# Reshaping a minibinder against LexA

The target is LexA, the bacterial repressor of the SOS response to DNA damage. The site combines a stretch of loops with neighboring strands, offering hydrophobic side chains, exposed backbone and lysines.

Target sequence: MPGVIYKKEREVLEYLAQFQRQFGYSPTLKEIATATGHRSNSTVHSLIKSLVDKGYIQKVDGNNRVLKIVDQKVTFSLLGSTASIELPLMGYIAAGKPLEPHSDPNATFHVSASMISGKKTAYVLQVKGNSMIDDGIFDGDFVVIEKADTAVNGDIVVALVDNNMATLKKFFNENGKVVLKPANAEMAPIYPNTLTIQGKAVGIVRKFQ

The starting binder has 72 residues and meets the site mainly through helices 1 and 4: MLTKFQVGKIVFKILYKAKGLSREEVIEKVKKAFEENGYTKLAKKFTKVLKKKKLTAQEFFFYFLDVIDKEQ

Backbone model:
Amino acid sequence: MPGVIYKKEREVLEYLAQFQRQFGYSPTLKEIATATGHRSNSTVHSLIKSLVDKGYIQKVDGNNRVLKIVDQKVTFSLLGSTASIELPLMGYIAAGKPLEPHSDPNATFHVSASMISGKKTAYVLQVKGNSMIDDGIFDGDFVVIEKADTAVNGDIVVALVDNNMATLKKFFNENGKVVLKPANAEMAPIYPNTLTIQGKAVGIVRKFQ
Amino acid sequence: MLTKFQVGKIVFKILYKAKGLSREEVIEKVKKAFEENGYTKLAKKFTKVLKKKKLTAQEFFFYFLDVIDKEQ
């Protein structure tokens, strides 16, 4: 039966829930301090102790990074109407080029928590070029990606193909043969000799001026 | 004090712009980036990997995401 929480405690709890949804594990005290704007780990430690005493979280022995939310259903109900996930904007993806890091290392992108499963690491890449225009993915779009090792027909995947080139394309398995189809009809399909699926596009965000 | 993802992006950029740096210089920059932010386990892990093979920036990017996804 959880106790009443104050604003600073709610902020820590929100970060814990967001982090766990994005990554599937708990942040360190240092990461909590950085994310919530507290200047000292002792302040964060006091807030964590209060949340433990109030029954919202518990510590798991043997790993300082393991803070377990005691009742995720109650916690998400408390937080759910305002829930968002801050995802890292990792870089750019462009046809025929290696992934390029984003120029601002602090760049992030907020999405609804409902956009991702919460079981896998999620991140954002920005599209450079027009290889996906027929699927409505345009130059400058932000693509929300969840880490994935497998795909089903019709999934839009980030994959490494021959020579370790990253690509963003529709995945098909046609009679045991993998085909990566561009959305642009003027571009040829890729029939890779080797394929490693890295992630699945789960959403697109486009800013208009 | 940066988060794991912020440091990961810094390391991604180090490797992307590594032309003209020796392998030892790259390893030291990567180690320093993680250690300065308190991520000694990640520093040790990626130092070990970089000593065994040359990673491209893209290879680091996907491997880093895999490591973070599998962390407990």

All structures and outcomes here come from computational prediction, and real binding may differ. Each variant is built on and compared with the template, the best design so far. Swaps always name binder residues.

## L2E/F12Q

Binder L2 has no regular target contact, while F12 rests on target L99, E100 and P101. What happens when both turn polar?

Predicted binding is far weaker, with no reliable placement of the binder. Losing the ring against the target's leucine and proline is the likelier cause.

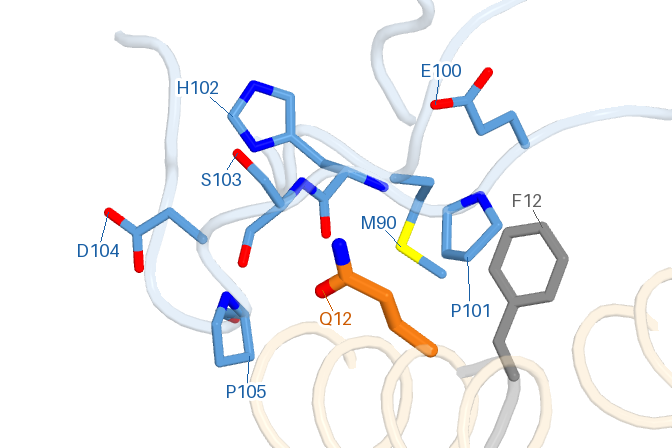
F12Q laid onto the template's pose near target M90, E100 and P101, with the old side chain gray, the new one orange and target residues blue. The close-ups each come from a single predicted structure, whose polar contacts are dashed; the text counts only contacts that most of the models share.

## Y16N/D66F

Binder Y16 lies against target E100 and P101, and D66 forms a salt bridge with target K147. How do asparagine and phenylalanine fare here?

The variant scores far below the template and finds no dependable pose. It gives up both an aromatic surface and a charge pair, and either could matter.

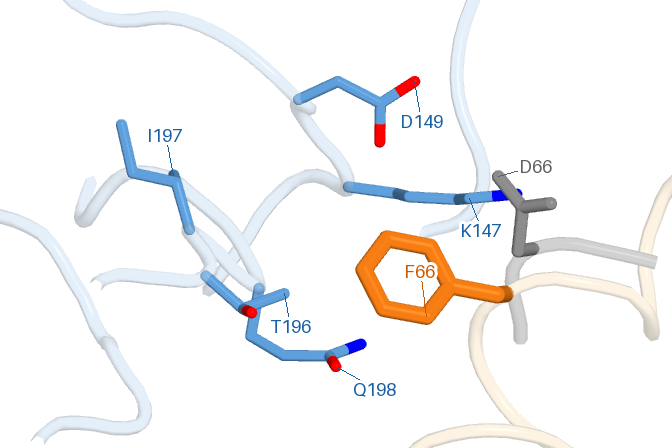
D66F beside target K147, D149 and Q198.

## Y39M/F61N

Binder Y39 only grazes target E31, whereas F61 sits against target M90, L99 and Y123. What does this pair of swaps do?

It comes out far behind in the prediction, its pose uncertain. Asparagine is probably too small and polar for that hydrophobic cluster.

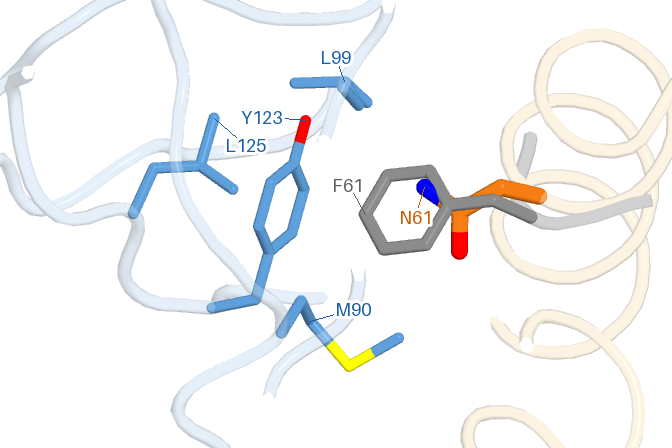
F61N among target M90, L99 and Y123.

## F5R/K9W

Binder F5 touches target F23, P88, M90 and T121, and K9 hydrogen-bonds to the backbone of target L89, P105 and A107. What if charge and ring trade places?

Predicted binding is much weaker, and no trustworthy complex emerges. Tryptophan cannot reproduce lysine's hold on several backbone carbonyls, and arginine likely suits the nonpolar patch poorly.

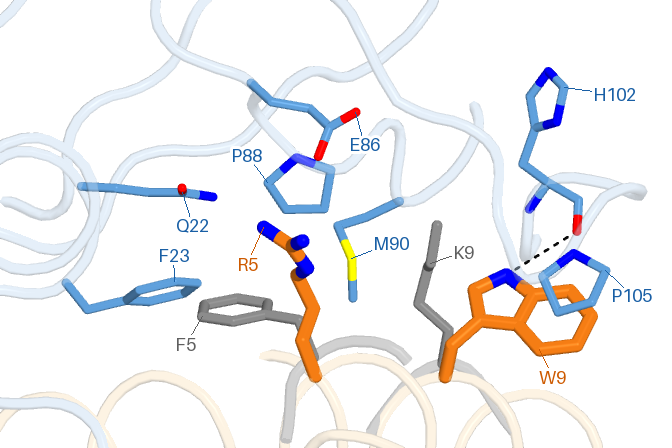
F5R and K9W near target F23, P88, M90 and P105.

## T3I/F5W

Binder T3 has no lasting contact, and F5 covers the patch around target P88. What comes of enlarging both?

This variant scores above the template and replaces it. I3 reaches target A35, W5 lies on target P88 and T108, and binder K13 gains a hydrogen bond to the target's S103 backbone. Added nonpolar surface may help, though neither swap is tested alone.

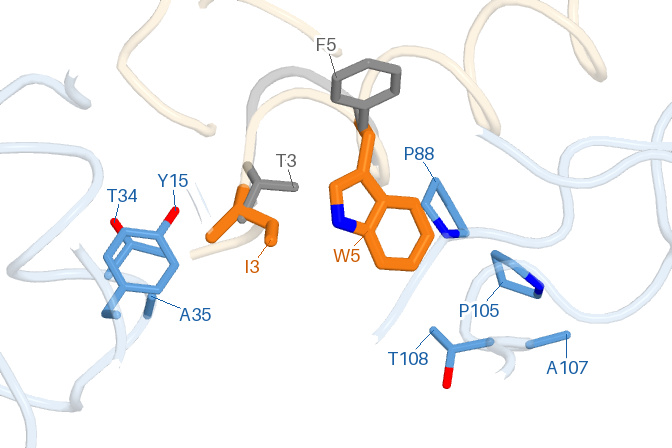
T3I and F5W with target A35, P88 and T108.

## W5N/Q58H

Binder W5 rests on target P88 and T108, while Q58 hydrogen-bonds to the backbone of target L99 and N164. How do asparagine and histidine compare?

They fall far behind in the prediction, leaving the pose unresolved. Position 5 again loses its ring, and histidine may lack glutamine's reach.

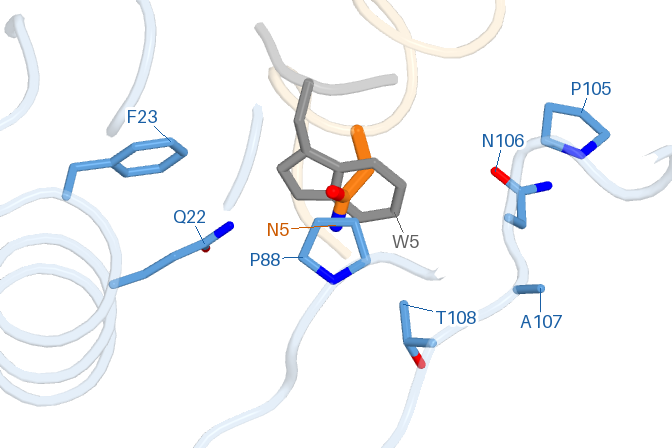
W5N laid onto the template's pose near target P88 and T108.

## K41M/Q58D

Binder K41 makes no consistent contact, and Q58 links the target's L99 and N164 backbones. What follows from methionine and aspartate?

Predicted binding is weaker. M41 stays unengaged, while D58 touches target P98 and L99 and bonds to the backbone of L99 and A166. The shorter, charged side chain loses the N164 link, which may explain the drop.

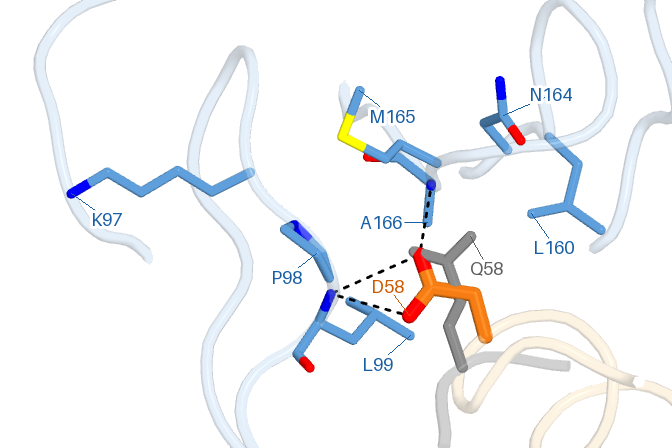
Q58D with target P98, L99, N164 and A166.

## K13L/L65N

Binder K13 touches target P101 and bonds to the S103 backbone, while L65 leans on target Y123. What if one turns hydrophobic and the other polar?

The variant scores below the template. L13 meets target P101 and P105 but loses the hydrogen bond. N65 keeps Y123 and bonds to target T121, yet an amide may be a poorer partner for the tyrosine ring.

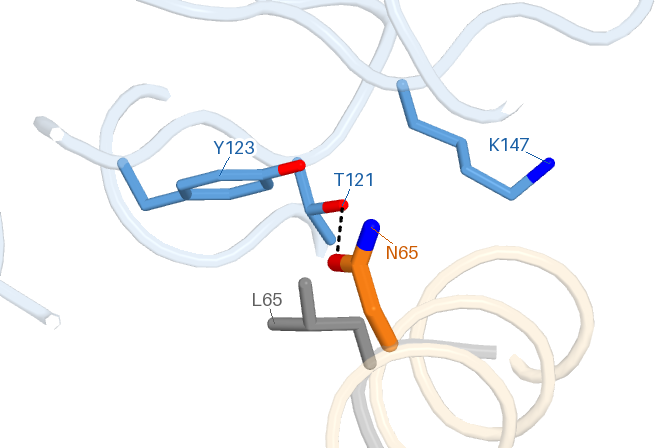
L65N beside target T121, Y123 and K147.

## I3L/F62W

Binder I3 touches target A35, and F62 nestles against target L99, V158, L160 and Q198. How do these conservative swaps fare?

They come out behind in the prediction. L3 merely brushes target Y15 and E31, and W62 keeps phenylalanine's partners. The contacts give no clear explanation, though the larger ring may fit less comfortably.

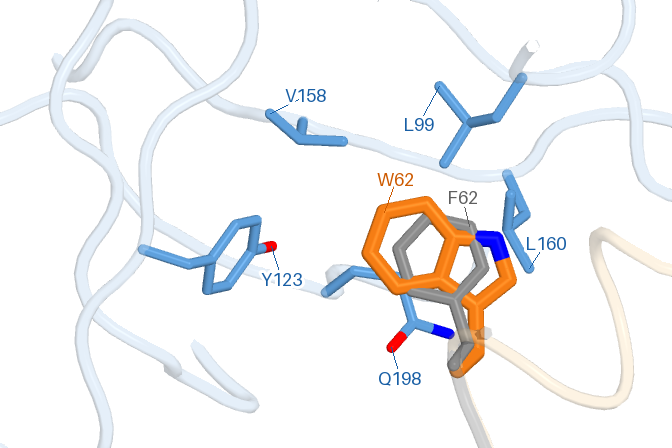
F62W against target L99, V158, L160 and Q198.

## F62L/Q72F

Binder F62 occupies that same hydrophobic patch, and the terminal Q72 touches target Y25. What do leucine and phenylalanine bring?

Predicted binding is far weaker. L62 meets target L160, T196 and Q198 but loses L99 and V158, and F72 finds no regular partner. Binder Q58 also loses its bond to target N164, and D69 its salt bridge with target K120. Leucine may underfill the patch, loosening helix 4.

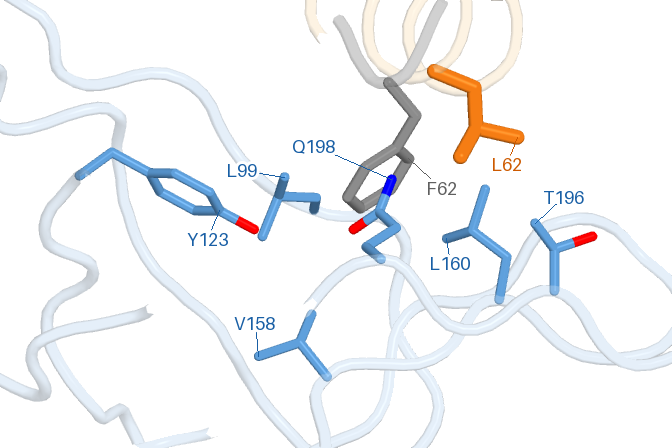
F62L near target L99, V158, L160 and T196.

## F12R/F62N

Binder F12 and F62 both contact target L99, from different helices. What happens with arginine and asparagine in their places?

The variant scores far below the template, without a credible pose. Both helices lose a ring, probably stripping away much of the hydrophobic contact.

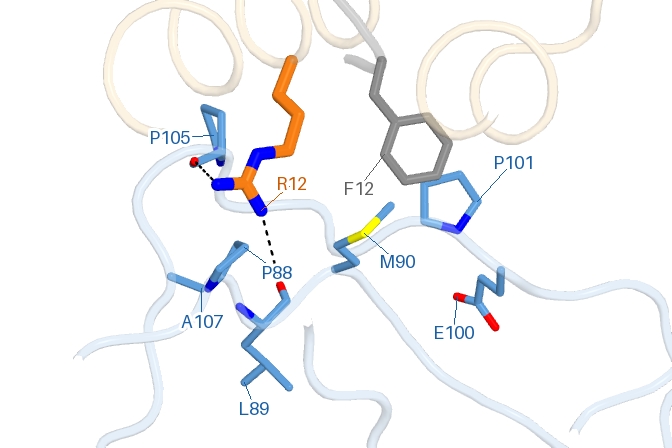
F12R near target M90, E100 and P101.

## M1Q/E71L

Near the binder's ends, M1 skims target K30 and T34, and E71 touches target Y25. What is the effect of changing both?

Predicted binding is weaker. Neither new residue holds a target contact, but such peripheral losses offer little explanation.

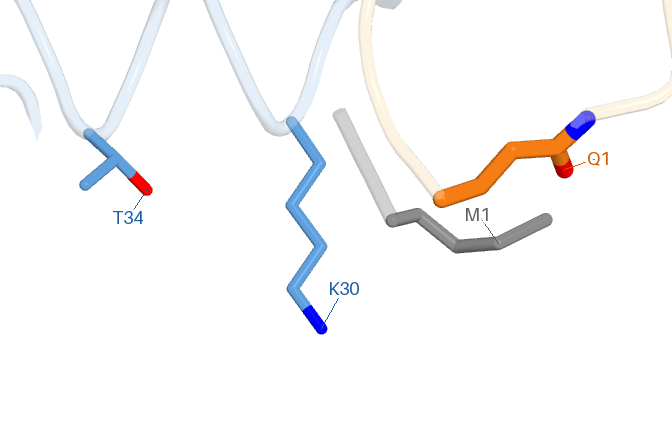
M1Q near target K30 and T34.

## F12W/L65V

Binder F12 lies on target L99, E100 and P101, and L65 on target Y123. What if the first grows and the second shrinks?

The variant comes out ahead in the prediction and becomes the template. W12 keeps the old partners and adds target M90 and G91, while V65 touches target Y123 and K147. Binder D69 loses a hydrogen bond to target T121. The broader ring plausibly fills the loop better, though valine may share the credit.

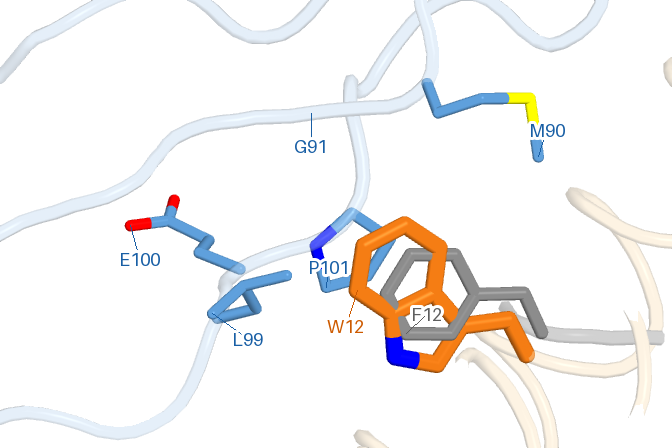
F12W with target M90, G91, L99, E100 and P101.

## F61M/D69E

Binder F61 contacts target M90, L99 and Y123, while D69 pairs with target K120 and bonds to the T121 backbone. How do more flexible side chains perform?

They score below the template. E69 keeps those interactions and adds a hydrogen bond to T121, but M61 loses L99, and binder W12 slips off target G91. That points tentatively to the missing ring at 61.

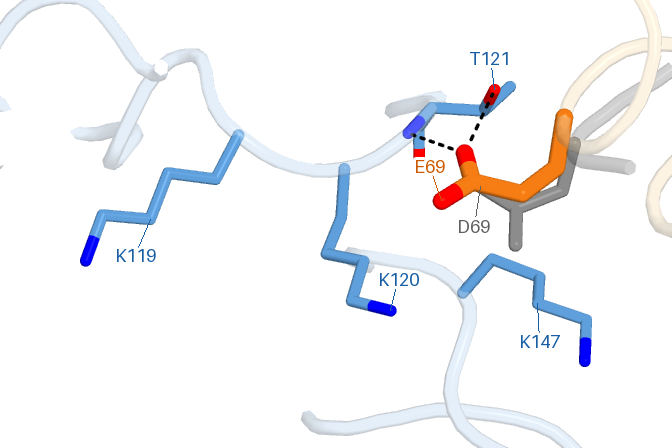
D69E beside target K120, T121 and K147.

## Q58W/D66Y

Binder Q58 bonds to the target's L99 and N164 backbones, and D66 pairs with target K147 while lying near the like-charged D149. What do aromatics do here?

Predicted binding is much weaker, and the binder has no convincing placement. Lost hydrogen bonds and the lost salt bridge likely outweigh any relief from repulsion.

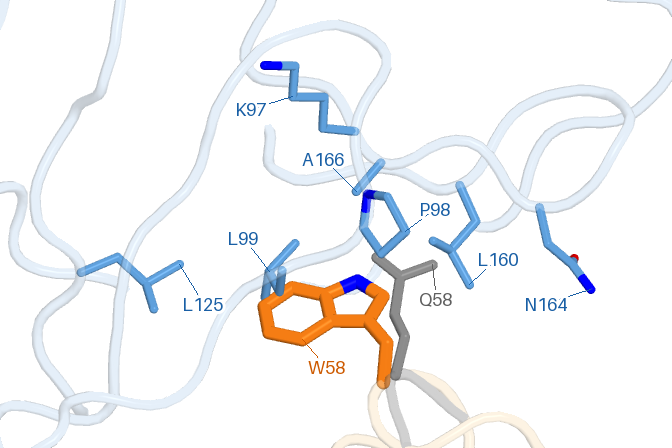
Q58W laid onto the template's pose near target L99, L160 and N164.

## F61Y/D69F

Binder F61 sits in the cluster around target M90 and Y123, and D69 engages target K120 and T121. What results from adding a hydroxyl to one and a ring to the other?

The variant lands far behind in the prediction, with its pose in doubt. Phenylalanine cannot form a salt bridge, and the hydroxyl may be awkward to bury.

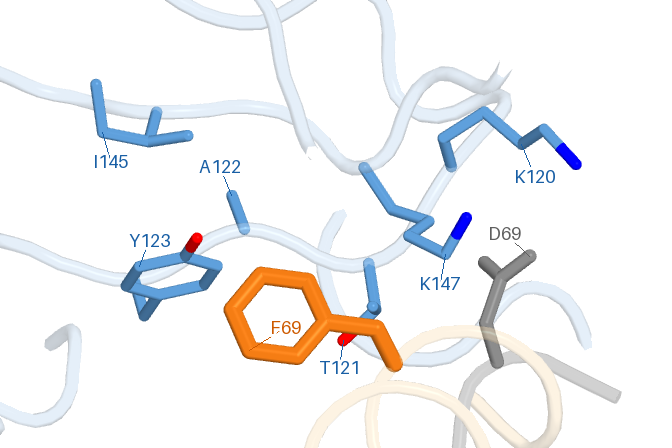
D69F laid onto the template's pose near target K120, T121 and K147.

## I3N/K13M

Binder I3 now lacks a stable contact, and K13 touches target P101 and S103, bonding to the latter's backbone. How do asparagine and methionine fare?

Predicted binding is stronger, and both swaps are kept. N3 stays free, and M13 retains both partners without the hydrogen bond. Binder K9 gains target H102, and D69 regains its bond to target T121. Methionine may preserve lysine's reach, which leucine lacks, while shedding a charge near binder K9, but its contribution is not isolated.

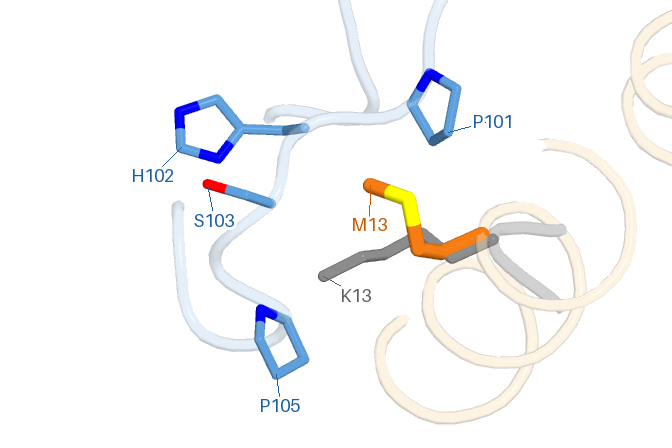
K13M beside target P101, H102 and S103.

## What the target wants

The best design carries T3N/F5W/F12W/K13M/L65V and scores far above the start, with a confidently predicted interface: MLNKWQVGKIVWMILYKAKGLSREEVIEKVKKAFEENGYTKLAKKFTKVLKKKKLTAQEFFFYFVDVIDKEQ

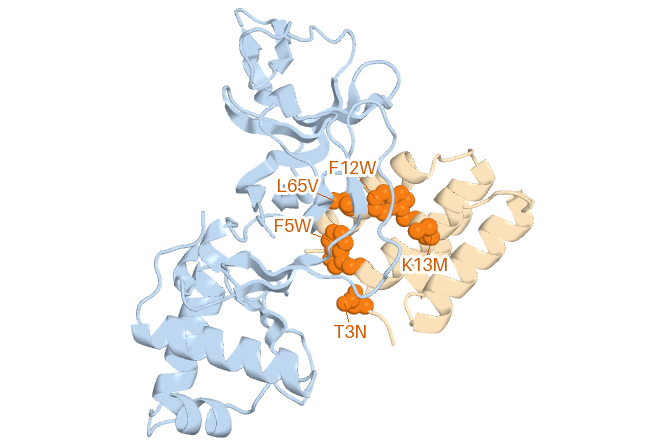
The final complex, with the target pale blue, the binder pale orange and the changed side chains as orange spheres.

Because swaps come in pairs, preferences at single positions remain inferences. On binder helix 1, the predictions favor large aromatics: W5 against target P88 and M90, and W12 against M90, G91 and L99 to P101. Binder K9 supplies backbone hydrogen bonds, while M13 and Y16 cover target P101.

On helix 4, they favor phenylalanine at 61 and 62, facing target L99, Y123, V158 and L160, and a compact hydrophobic residue at 65. Polar anchors flank this core: binder Q58 for the target's L99 and N164 backbones, and aspartates at 66 and 69 for target K147 and K120.

The predictions argue against polar or charged residues at binder positions 5, 12, 61 and 62, against resizing the two phenylalanines, and against trading the polar anchors at 9, 58, 66 and 69 for rings.